# Nanobody design against a Pseudomonas DUF7831 protein

The surface this nanobody covers combines proline-containing loops, a basic loop and a hydrophobic patch beside a lysine-bearing helix. It belongs to a DUF7831 domain-containing protein from Pseudomonas. Every structure and outcome here comes from a computed prediction of the interface, not from measurement.

Target sequence: MKVRFEERFTIKLVQSRPNEIFVFGDNLRRKGKKIGQAIIRPMPNAFGVPTKREPARYDAAYFSDQDDEIKAVEQALRDLYKLSRKYTLVFPLGGLGTGLAEMEKRSPKAWRRMNQILEEHFGVINGVVSRAAEPSLQP

Starting nanobody: QLQLVESGGGLVQAGGSMRLSCAASRNIGLELAGWHRQAPGKQRELVAKIIDDITIYADSVKGRFTISRDNTKNTVYLQMNSLKVEDTAVYYCAAIDLAAKKLYWGQGTQVTVSS

The predicted pose of the binder on its target:
């Protein structure tokens, strides 16, 4: 399995790498404004992991550790694991569920479950890039 | 040099069914393909996509719409059942030619659902 990271997702970046799958945080509606990671949602090689219920800022639009939310995350990551056998996966350097989704604060069980699966099955430490780290650099 | 041609759109009554087709002008496999729509005055939105064997649907169409492909015909399909007036839009297909490393869009087909 090959995994890469990109600091910022743009349509142009995703178009230039059509043989890679770009993983972004999405909502259960699969719609909303073209902001943050979800700007790439229209691309055929973009894969959304649900991290919110709706593309809005009221409380009910966020995850709140309901069973259907946790199952949606688990199903999305199961599907993504199947894809990792054929495609390089590109994760956002800032992590899934770390921005507008506020998963750590609002849905800590779903947050921990998502991060557990990412680490154990993808080798991805979610959201550990808020400092001046250079993720593509190795001494 | 690749063309994606949508067909199958038209006028349909609410509750009805329709199948859209998107034919690629040459064999590209269609492992990365999808359908999008744009209603009047709205932004283009995802309807459904295929990524290899995985299908993904917008919540508003889940259970009613089915995306599929037939590689022998170089065609991706969108089967639309239980159509609603809010499904009225221009529907666009998109696909990636992996060998050429390029993304293509079709020109669109109009779907109009009347009450």
């Amino acid at each position: 399995m090959k995994v890469r990271f990109e600091e910022r997702f743009t349509i142009k970046l995703v178009q230039s790498r059509p043989n890679e799958i770009f993983v972004f945080g999405d909502n259960l509606r699969r719609k909303g404004k073209k902001i943050g990671q979800a700007i790439i949602r229209p691309m055929p090689n973009a894969f959304g992991v649900p991290t919110k219920r709706e593309p809005a800022r009221y409380d009910a639009a966020y995850f709140s550790d309901q069973d259907d939310e946790i199952k949606a995350v688990e199903q999305a990551l199961r599907d993504l694991y199947k894809l990792s056998r054929k495609y390089t996966l590109v994760f956002p350097l800032g992590g899934l569920g770390t921005g507008l989704a506020e998963m750590e604060k609002r849905s800590p069980k779903a947050w921990r479950r998502m991060n557990q699966i990412l680490e154990e099955h993808f080798g991805v430490i979610n959201g550990v890039v808020s400092r001046a780290a250079e993720p593509s650099l190795q001494p | 040099q690749l063309q994606l041609v949508e067909s199958g759109g038209g006028l349909v009554q609410a509750g009805g069914s329709m199948r859209l087709s998107c034919a690629a002008s040459r064999n590209i496999g269609l492992e990365l393909a999808g359908w999008h729509r744009q209603a009047p005055g709205k932004q283009r939105e995802l309807v459904a996509k295929i990524i290899d064997d995985i299908t993904i649907y917008a919540d508003s169409v889940k259970g009613r719409f089915t995306i599929s492909r037939d590689n022998t015909k170089n065609t991706v399909y969108l089967q639309m059942n239980s159509l609603k007036v809010e499904d009225t839009a221009v529907y666009y297909c998109a696909a990636i030619d992996l060998a050429a490393k390029k993304l293509y869009w079709g020109q669109g087909t109009q779907v109009t659902v009347s009450s």

Numbering is sequential along each chain, with no antibody scheme applied. At the start, the binder's CDR2 covers target Phe47 and Leu83 and reaches Lys86, while CDR3 lies over target Pro18 and Pro44. Binder Lys49 hydrogen bonds to the target backbone at Arg41, Met43 and Ala46. Each design is made from the running best and compared with it.

## CDR1 and the contacts to either side

L32W/D52F changes binder Leu32, which grazes the target around Pro18 and Pro44, and binder Asp52, which forms a salt bridge with target Lys86 and rests on Tyr87. Predicted binding is judged far worse than that of the starting design. No reliable pose emerges, so there are no new contacts to interpret. Added bulk or lost charge could be responsible, and both changes are dropped.

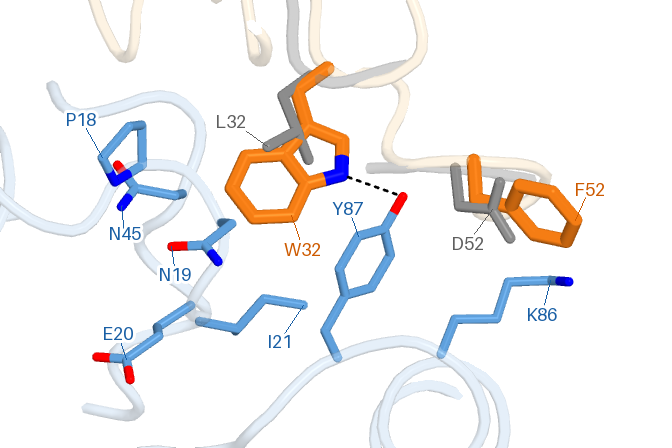
L32W/D52F near target Pro18, Ile21, Asn45, Lys86 and Tyr87, with old side chains in gray, new ones in orange and target residues in blue. Only one of the repeated predictions is pictured each time, with dashes for its possible hydrogen bonds; the description keeps to bonds found in a majority of the models.

K101A shortens a CDR3 lysine that leans on target Pro18. The variant is predicted to leave the binder about as able to bind as before. Alanine still reaches Pro18, suggesting that this contact needs neither length nor charge in this design. The running best keeps Lys101.

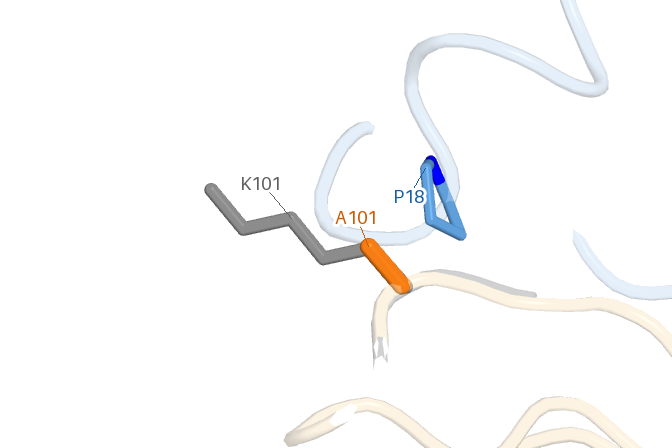
K101A beside target Pro18.

L32P replaces the CDR1 leucine that only brushes target Pro18, Ile21, Pro44, Asn45 and Tyr87. The modelled interface is more stable, and this design becomes the running best. Binder Pro32 settles against target Pro44 and Asn45. Binder Glu31 and Ile51 now meet target Tyr87, and binder Leu103 reaches target Gln15, although Ile51 leaves target Phe47 and binder Asp52 leaves Tyr87. Proline restricts the backbone, which may seat CDR1 more closely.

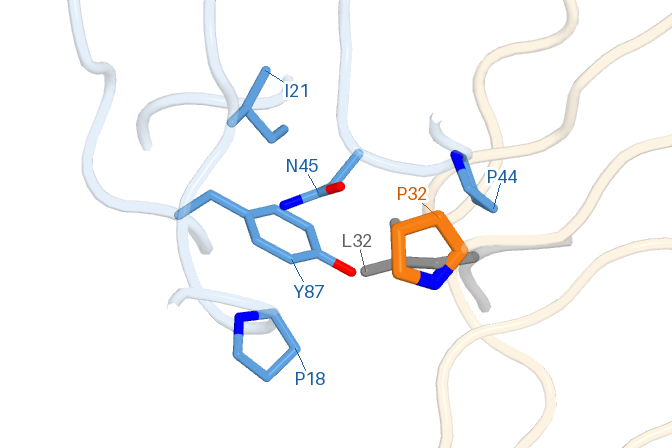
L32P among target Pro18, Ile21, Pro44, Asn45 and Tyr87.

## CDR2 along the helix

D52F, on its own, replaces the binder aspartate paired with target Lys86. The variant is predicted to bind far worse and is discarded. Phenylalanine touches Lys86 but cannot complement its charge, and binder Glu31 loses its hold on target Tyr87. A new salt bridge from binder Asp53 to target Lys82 apparently does not compensate. The lost charge pair at position 52 is the likely cause.

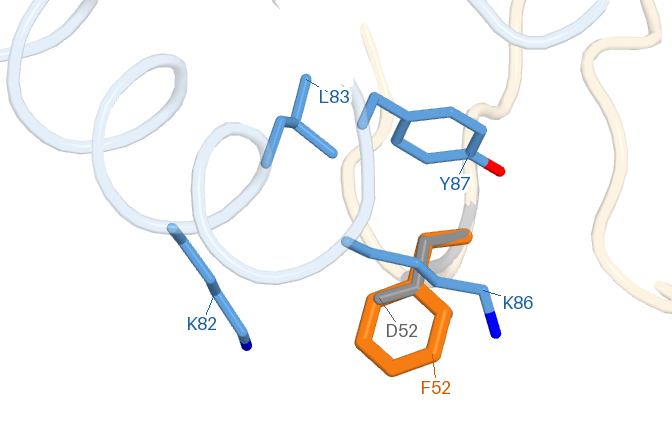
D52F beside target Lys82, Leu83, Lys86 and Tyr87.

I54W/I56Y puts aromatic rings in place of binder Ile54, which lies on target Asp79, Lys82 and Leu83, and binder Ile56, which lies on target Arg30 and Phe47. The computed interaction is greatly weakened, so both isoleucines stay. The tryptophan trades Lys82 for Phe47, while the tyrosine hydrogen bonds to Arg30 and leaves Phe47. The rings may be too large for this patch, though their effects cannot be separated.

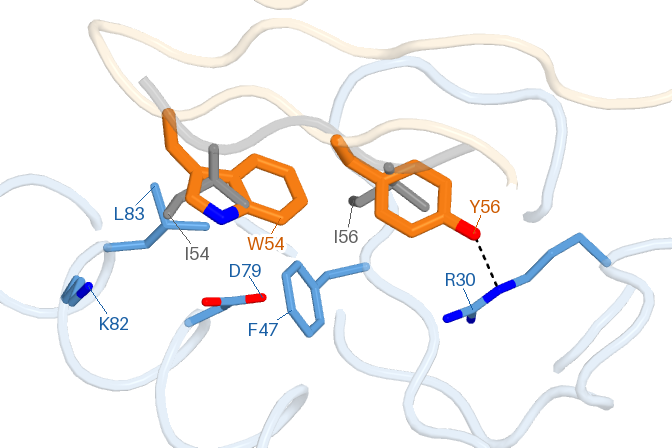
I54W/I56Y with target Arg30, Phe47, Asp79, Lys82 and Leu83.

I54V/L98I trims binder Ile54, on that same stretch of helix, and moves the branch point of binder Leu98, which touches target Pro18. Predicted binding is judged better, and both changes enter the running best. Valine keeps target Asp79, Lys82 and Leu83, isoleucine keeps Pro18, and the backbone of binder Leu103 gains a hydrogen bond to target Gln15. A subtle improvement in fit is plausible, but neither change can be credited alone.

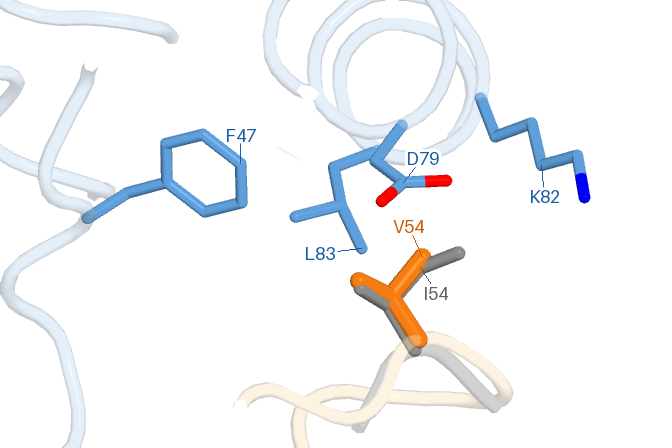
I54V with target Phe47, Asp79, Lys82 and Leu83.

D52F/D53I removes two binder acids: Asp52, the partner of target Lys86, and Asp53, which has no lasting target contact. The variant is expected to leave the binder far less able to bind, and it is not kept. The phenylalanine touches Lys86 and the isoleucine touches target Lys82, but the salt bridge to Lys86 is gone, as is one between binder Glu45 and target Lys31. Hydrophobic contact seems a poor substitute for charge beside these lysines.

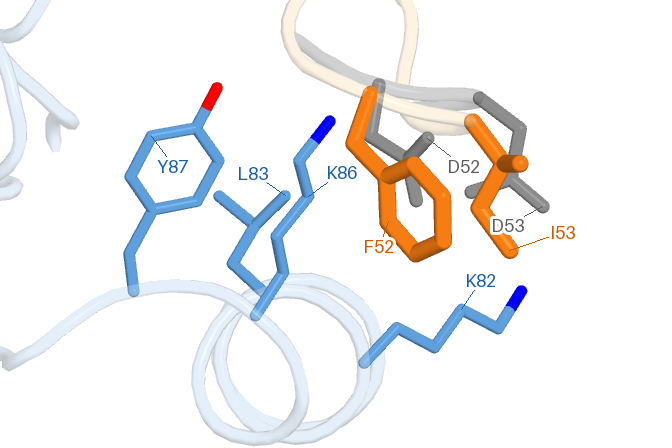
D52F/D53I facing target Lys82, Leu83, Lys86 and Tyr87.

## The Pro44 loop and the basic loop

A33K/I96L changes binder Ala33, which skims target Pro44, and binder Ile96, which sits against target Pro18, Met43, Pro44 and Asn45. The predicted interface is less stable, and the running best stands. The lysine makes little more contact than alanine, while the leucine exchanges Met43 for target Gln15. Hydrogen bonds from binder Glu31 to target Tyr87 and from binder Lys49 to target Arg41 disappear. Either change might nudge the binder out of position.

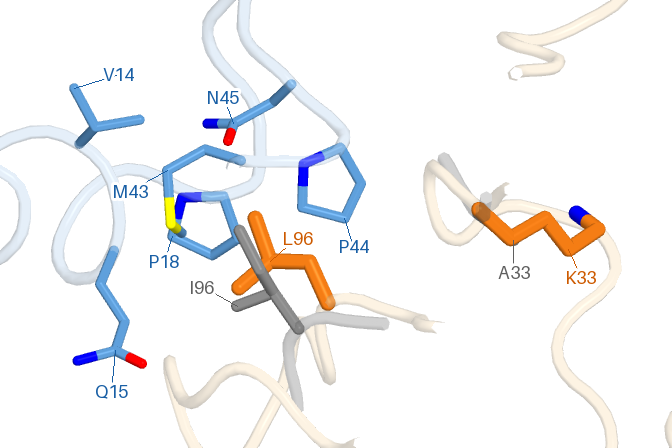
A33K/I96L near target Gln15, Pro18, Met43, Pro44 and Asn45.

A33Y/A58D enlarges two binder alanines, Ala33 at the edge of target Pro44 and Ala58 in faint contact with target Arg29 and Arg30. The variant is computed to bind far worse and is set aside. Its pose is too uncertain to explain why. An acid near arginines is chemically reasonable, and crowding at position 33 would fit both designs that enlarge it, but neither isolates that change.

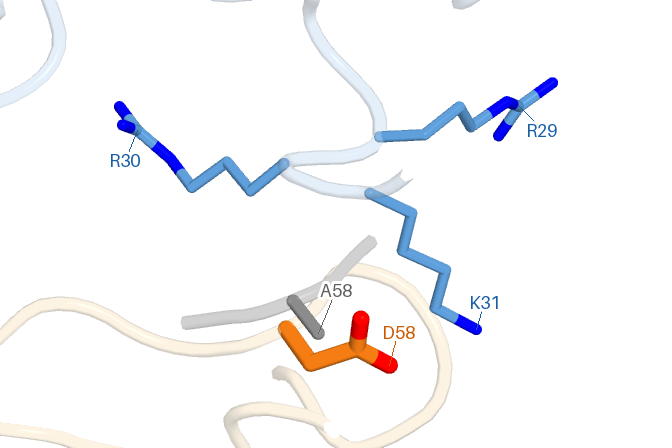
A58D beside target Arg29, Arg30 and Lys31.

## The Lys86 and Pro18 edges

D52Y swaps the binder aspartate that bridges to target Lys86 for an aromatic ring with a hydroxyl. The modelled interaction is greatly weakened, so Asp52 stays. Tyrosine lies against Lys86 without a salt bridge, and binder Leu103 loses its backbone hydrogen bond to target Gln15. As with phenylalanine, the missing negative charge is the simplest explanation.

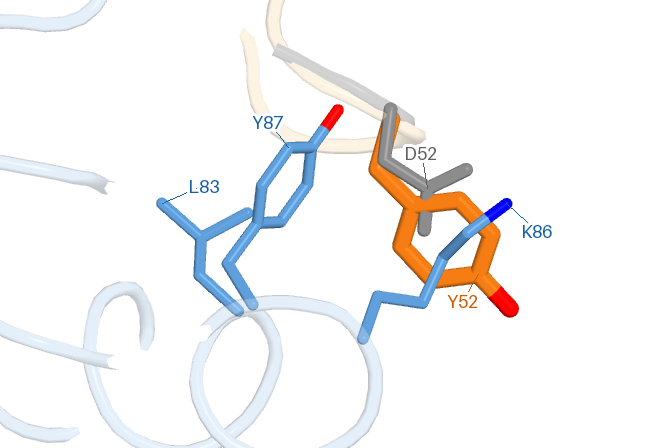
D52Y beside target Leu83, Lys86 and Tyr87.

D53V/K101G alters binder Asp53, which has no stable partner on the target, and binder Lys101, which now rests on target Ser16 and Pro18. Predicted binding is judged far worse than for the running best, and neither change is kept. Valine finds no steady contact, and glycine only grazes target Gln15 and Pro18. The hydrogen bonds from binder Lys49 to target Arg41 and binder Leu103 to target Gln15 are lost. Glycine may loosen CDR3, and removing an acid near the helix lysines may also matter.

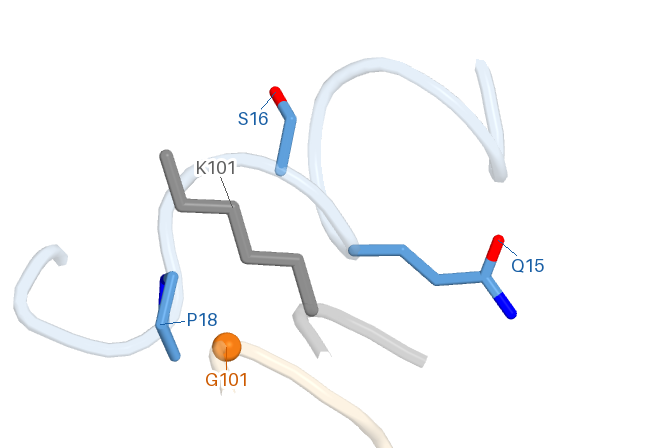
K101G near target Gln15, Ser16 and Pro18.

K101N changes only that binder lysine on target Ser16 and Pro18. The variant is predicted to leave the binder far less able to bind, so Lys101 remains. Asparagine keeps Pro18 but loses Ser16, and the same hydrogen bonds to target Arg41 and Gln15 vanish. Because alanine is tolerated in the starting design, charge alone is an unlikely explanation. The site may prefer the nonpolar carbons of alanine or lysine to a short amide, or lysine may matter more after the intervening changes.

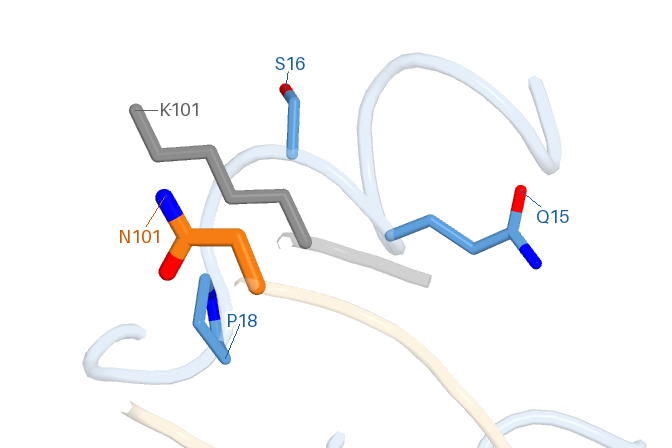
K101N near target Gln15, Ser16 and Pro18.

## The surface around Phe47 and Leu83

V54L lengthens the binder valine that sits on target Asp79, Lys82 and Leu83. The computed interface is far less stable, and valine is retained. Like tryptophan before it, leucine gains target Phe47 and loses Lys82. Farther away, binder Ile98 leaves target Pro18 and binder Lys101 leaves target Ser16. Since isoleucine is the same size as leucine and is tolerated, shape probably matters: position 54 seems to suit a beta-branched side chain, which forks close to the backbone.

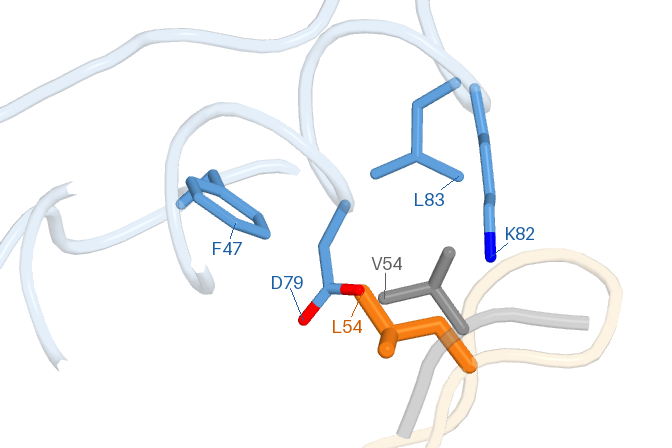
V54L with target Phe47, Asp79, Lys82 and Leu83.

I51M puts a flexible chain in place of binder Ile51, which contacts target Leu83 and Tyr87. The variant is expected to bind about equally well. Methionine keeps Leu83 and exchanges Tyr87 for target Phe47, so one hydrophobic contact may offset another. The running best keeps Ile51.

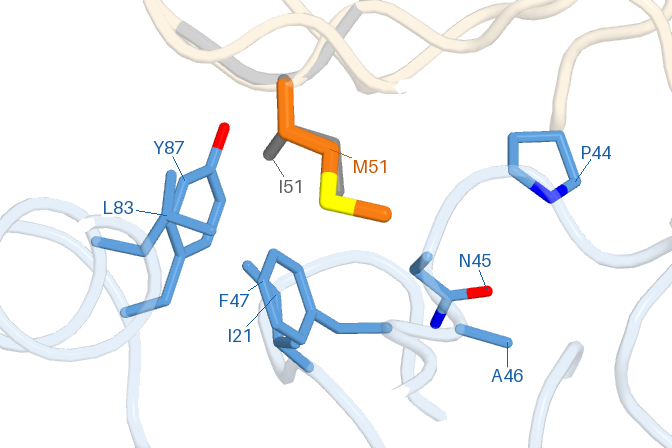
I51M among target Ile21, Phe47, Leu83 and Tyr87.

## From Lys86 across to Gln15 and Pro44

D52S/K102L replaces binder Asp52, paired with target Lys86, and binder Lys102, which scarcely reaches target Gln15. The predicted interaction is greatly weakened, and both changes are dropped. Serine hydrogen bonds to Lys86, while leucine remains marginal at Gln15. Salt bridges from binder Glu45 to target Lys31 and binder Asp59 to target Arg29 also go. A neutral hydrogen bond probably cannot replace the charge pair, although K102L may contribute.

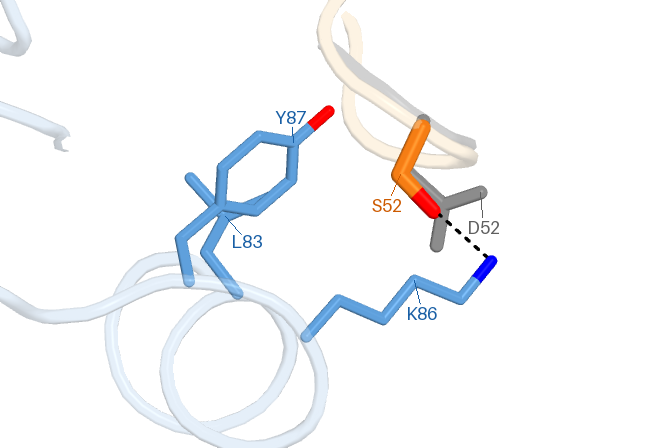
D52S beside target Leu83, Lys86 and Tyr87.

P32Q/L103I changes binder Pro32, on target Pro44 and Asn45, and binder Leu103, which touches target Gln15, Met43 and Pro44 and bonds to Gln15 through its backbone. Predicted binding is judged better, and both changes are carried forward. Glutamine keeps the proline's contacts and adds a hydrogen bond to the backbone of target Pro18. Isoleucine keeps Met43, Pro44 and the bond to Gln15.

In the binder framework, Gln43 and Leu46 gain hydrogen bonds to the target backbone at Lys33 and Arg30, respectively, while some polar links to target Lys31, Arg41 and Tyr87 are lost. The new bonds may outweigh those losses, but neither change is tested alone. Proline's rigidity is apparently not essential at position 32, where the feature it shares with glutamine is close contact with target Pro44 and Asn45.

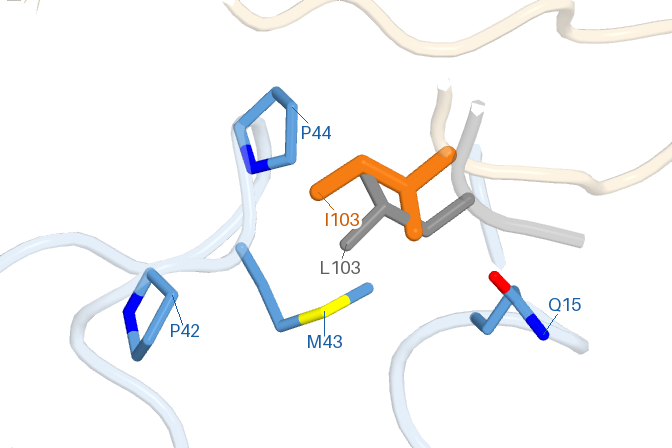
L103I near target Gln15, Pro42, Met43 and Pro44.

## The whole interface

The overall best design carries L32Q/I54V/L98I/L103I relative to the start. It is predicted to bind far better than the starting nanobody, and its interface is modelled with confidence.

Final nanobody: QLQLVESGGGLVQAGGSMRLSCAASRNIGLEQAGWHRQAPGKQRELVAKIIDDVTIYADSVKGRFTISRDNTKNTVYLQMNSLKVEDTAVYYCAAIDIAAKKIYWGQGTQVTVSS

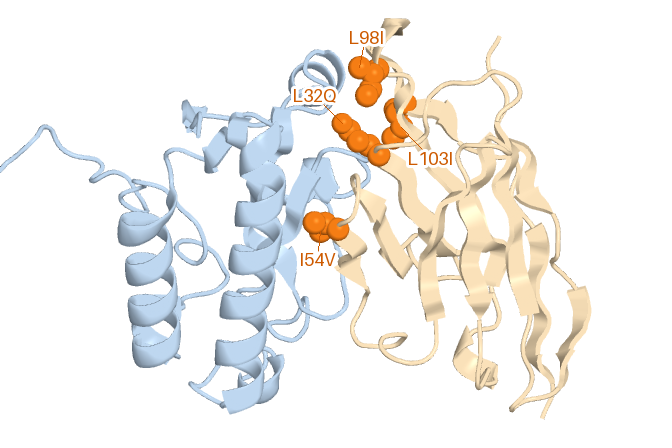
The final complex, with the target in pale blue, the binder in pale orange and side chains that differ from the start as orange spheres.

Along the target helix, the predictions favor binder Asp52 opposite target Lys86, with moderate-sized hydrophobic neighbors: isoleucine or methionine at 51, valine or isoleucine at 54, and isoleucine at 56. Over target Pro18 and Pro44, they favor a design with isoleucines at binder positions 96, 98 and 103, Lys101 retained, and a close-fitting residue at 32, where glutamine can also bond to the backbone. Binder Gln43, Leu46, Lys49 and Asp59 supply further hydrogen bonds to the target backbone.

The predictions argue against neutral residues at binder position 52, leucine at 54 and asparagine at 101. On the weaker evidence of paired changes, they also disfavor aromatic rings at 54 and 56, large residues at 33, hydrophobic residues at 53 and glycine at 101.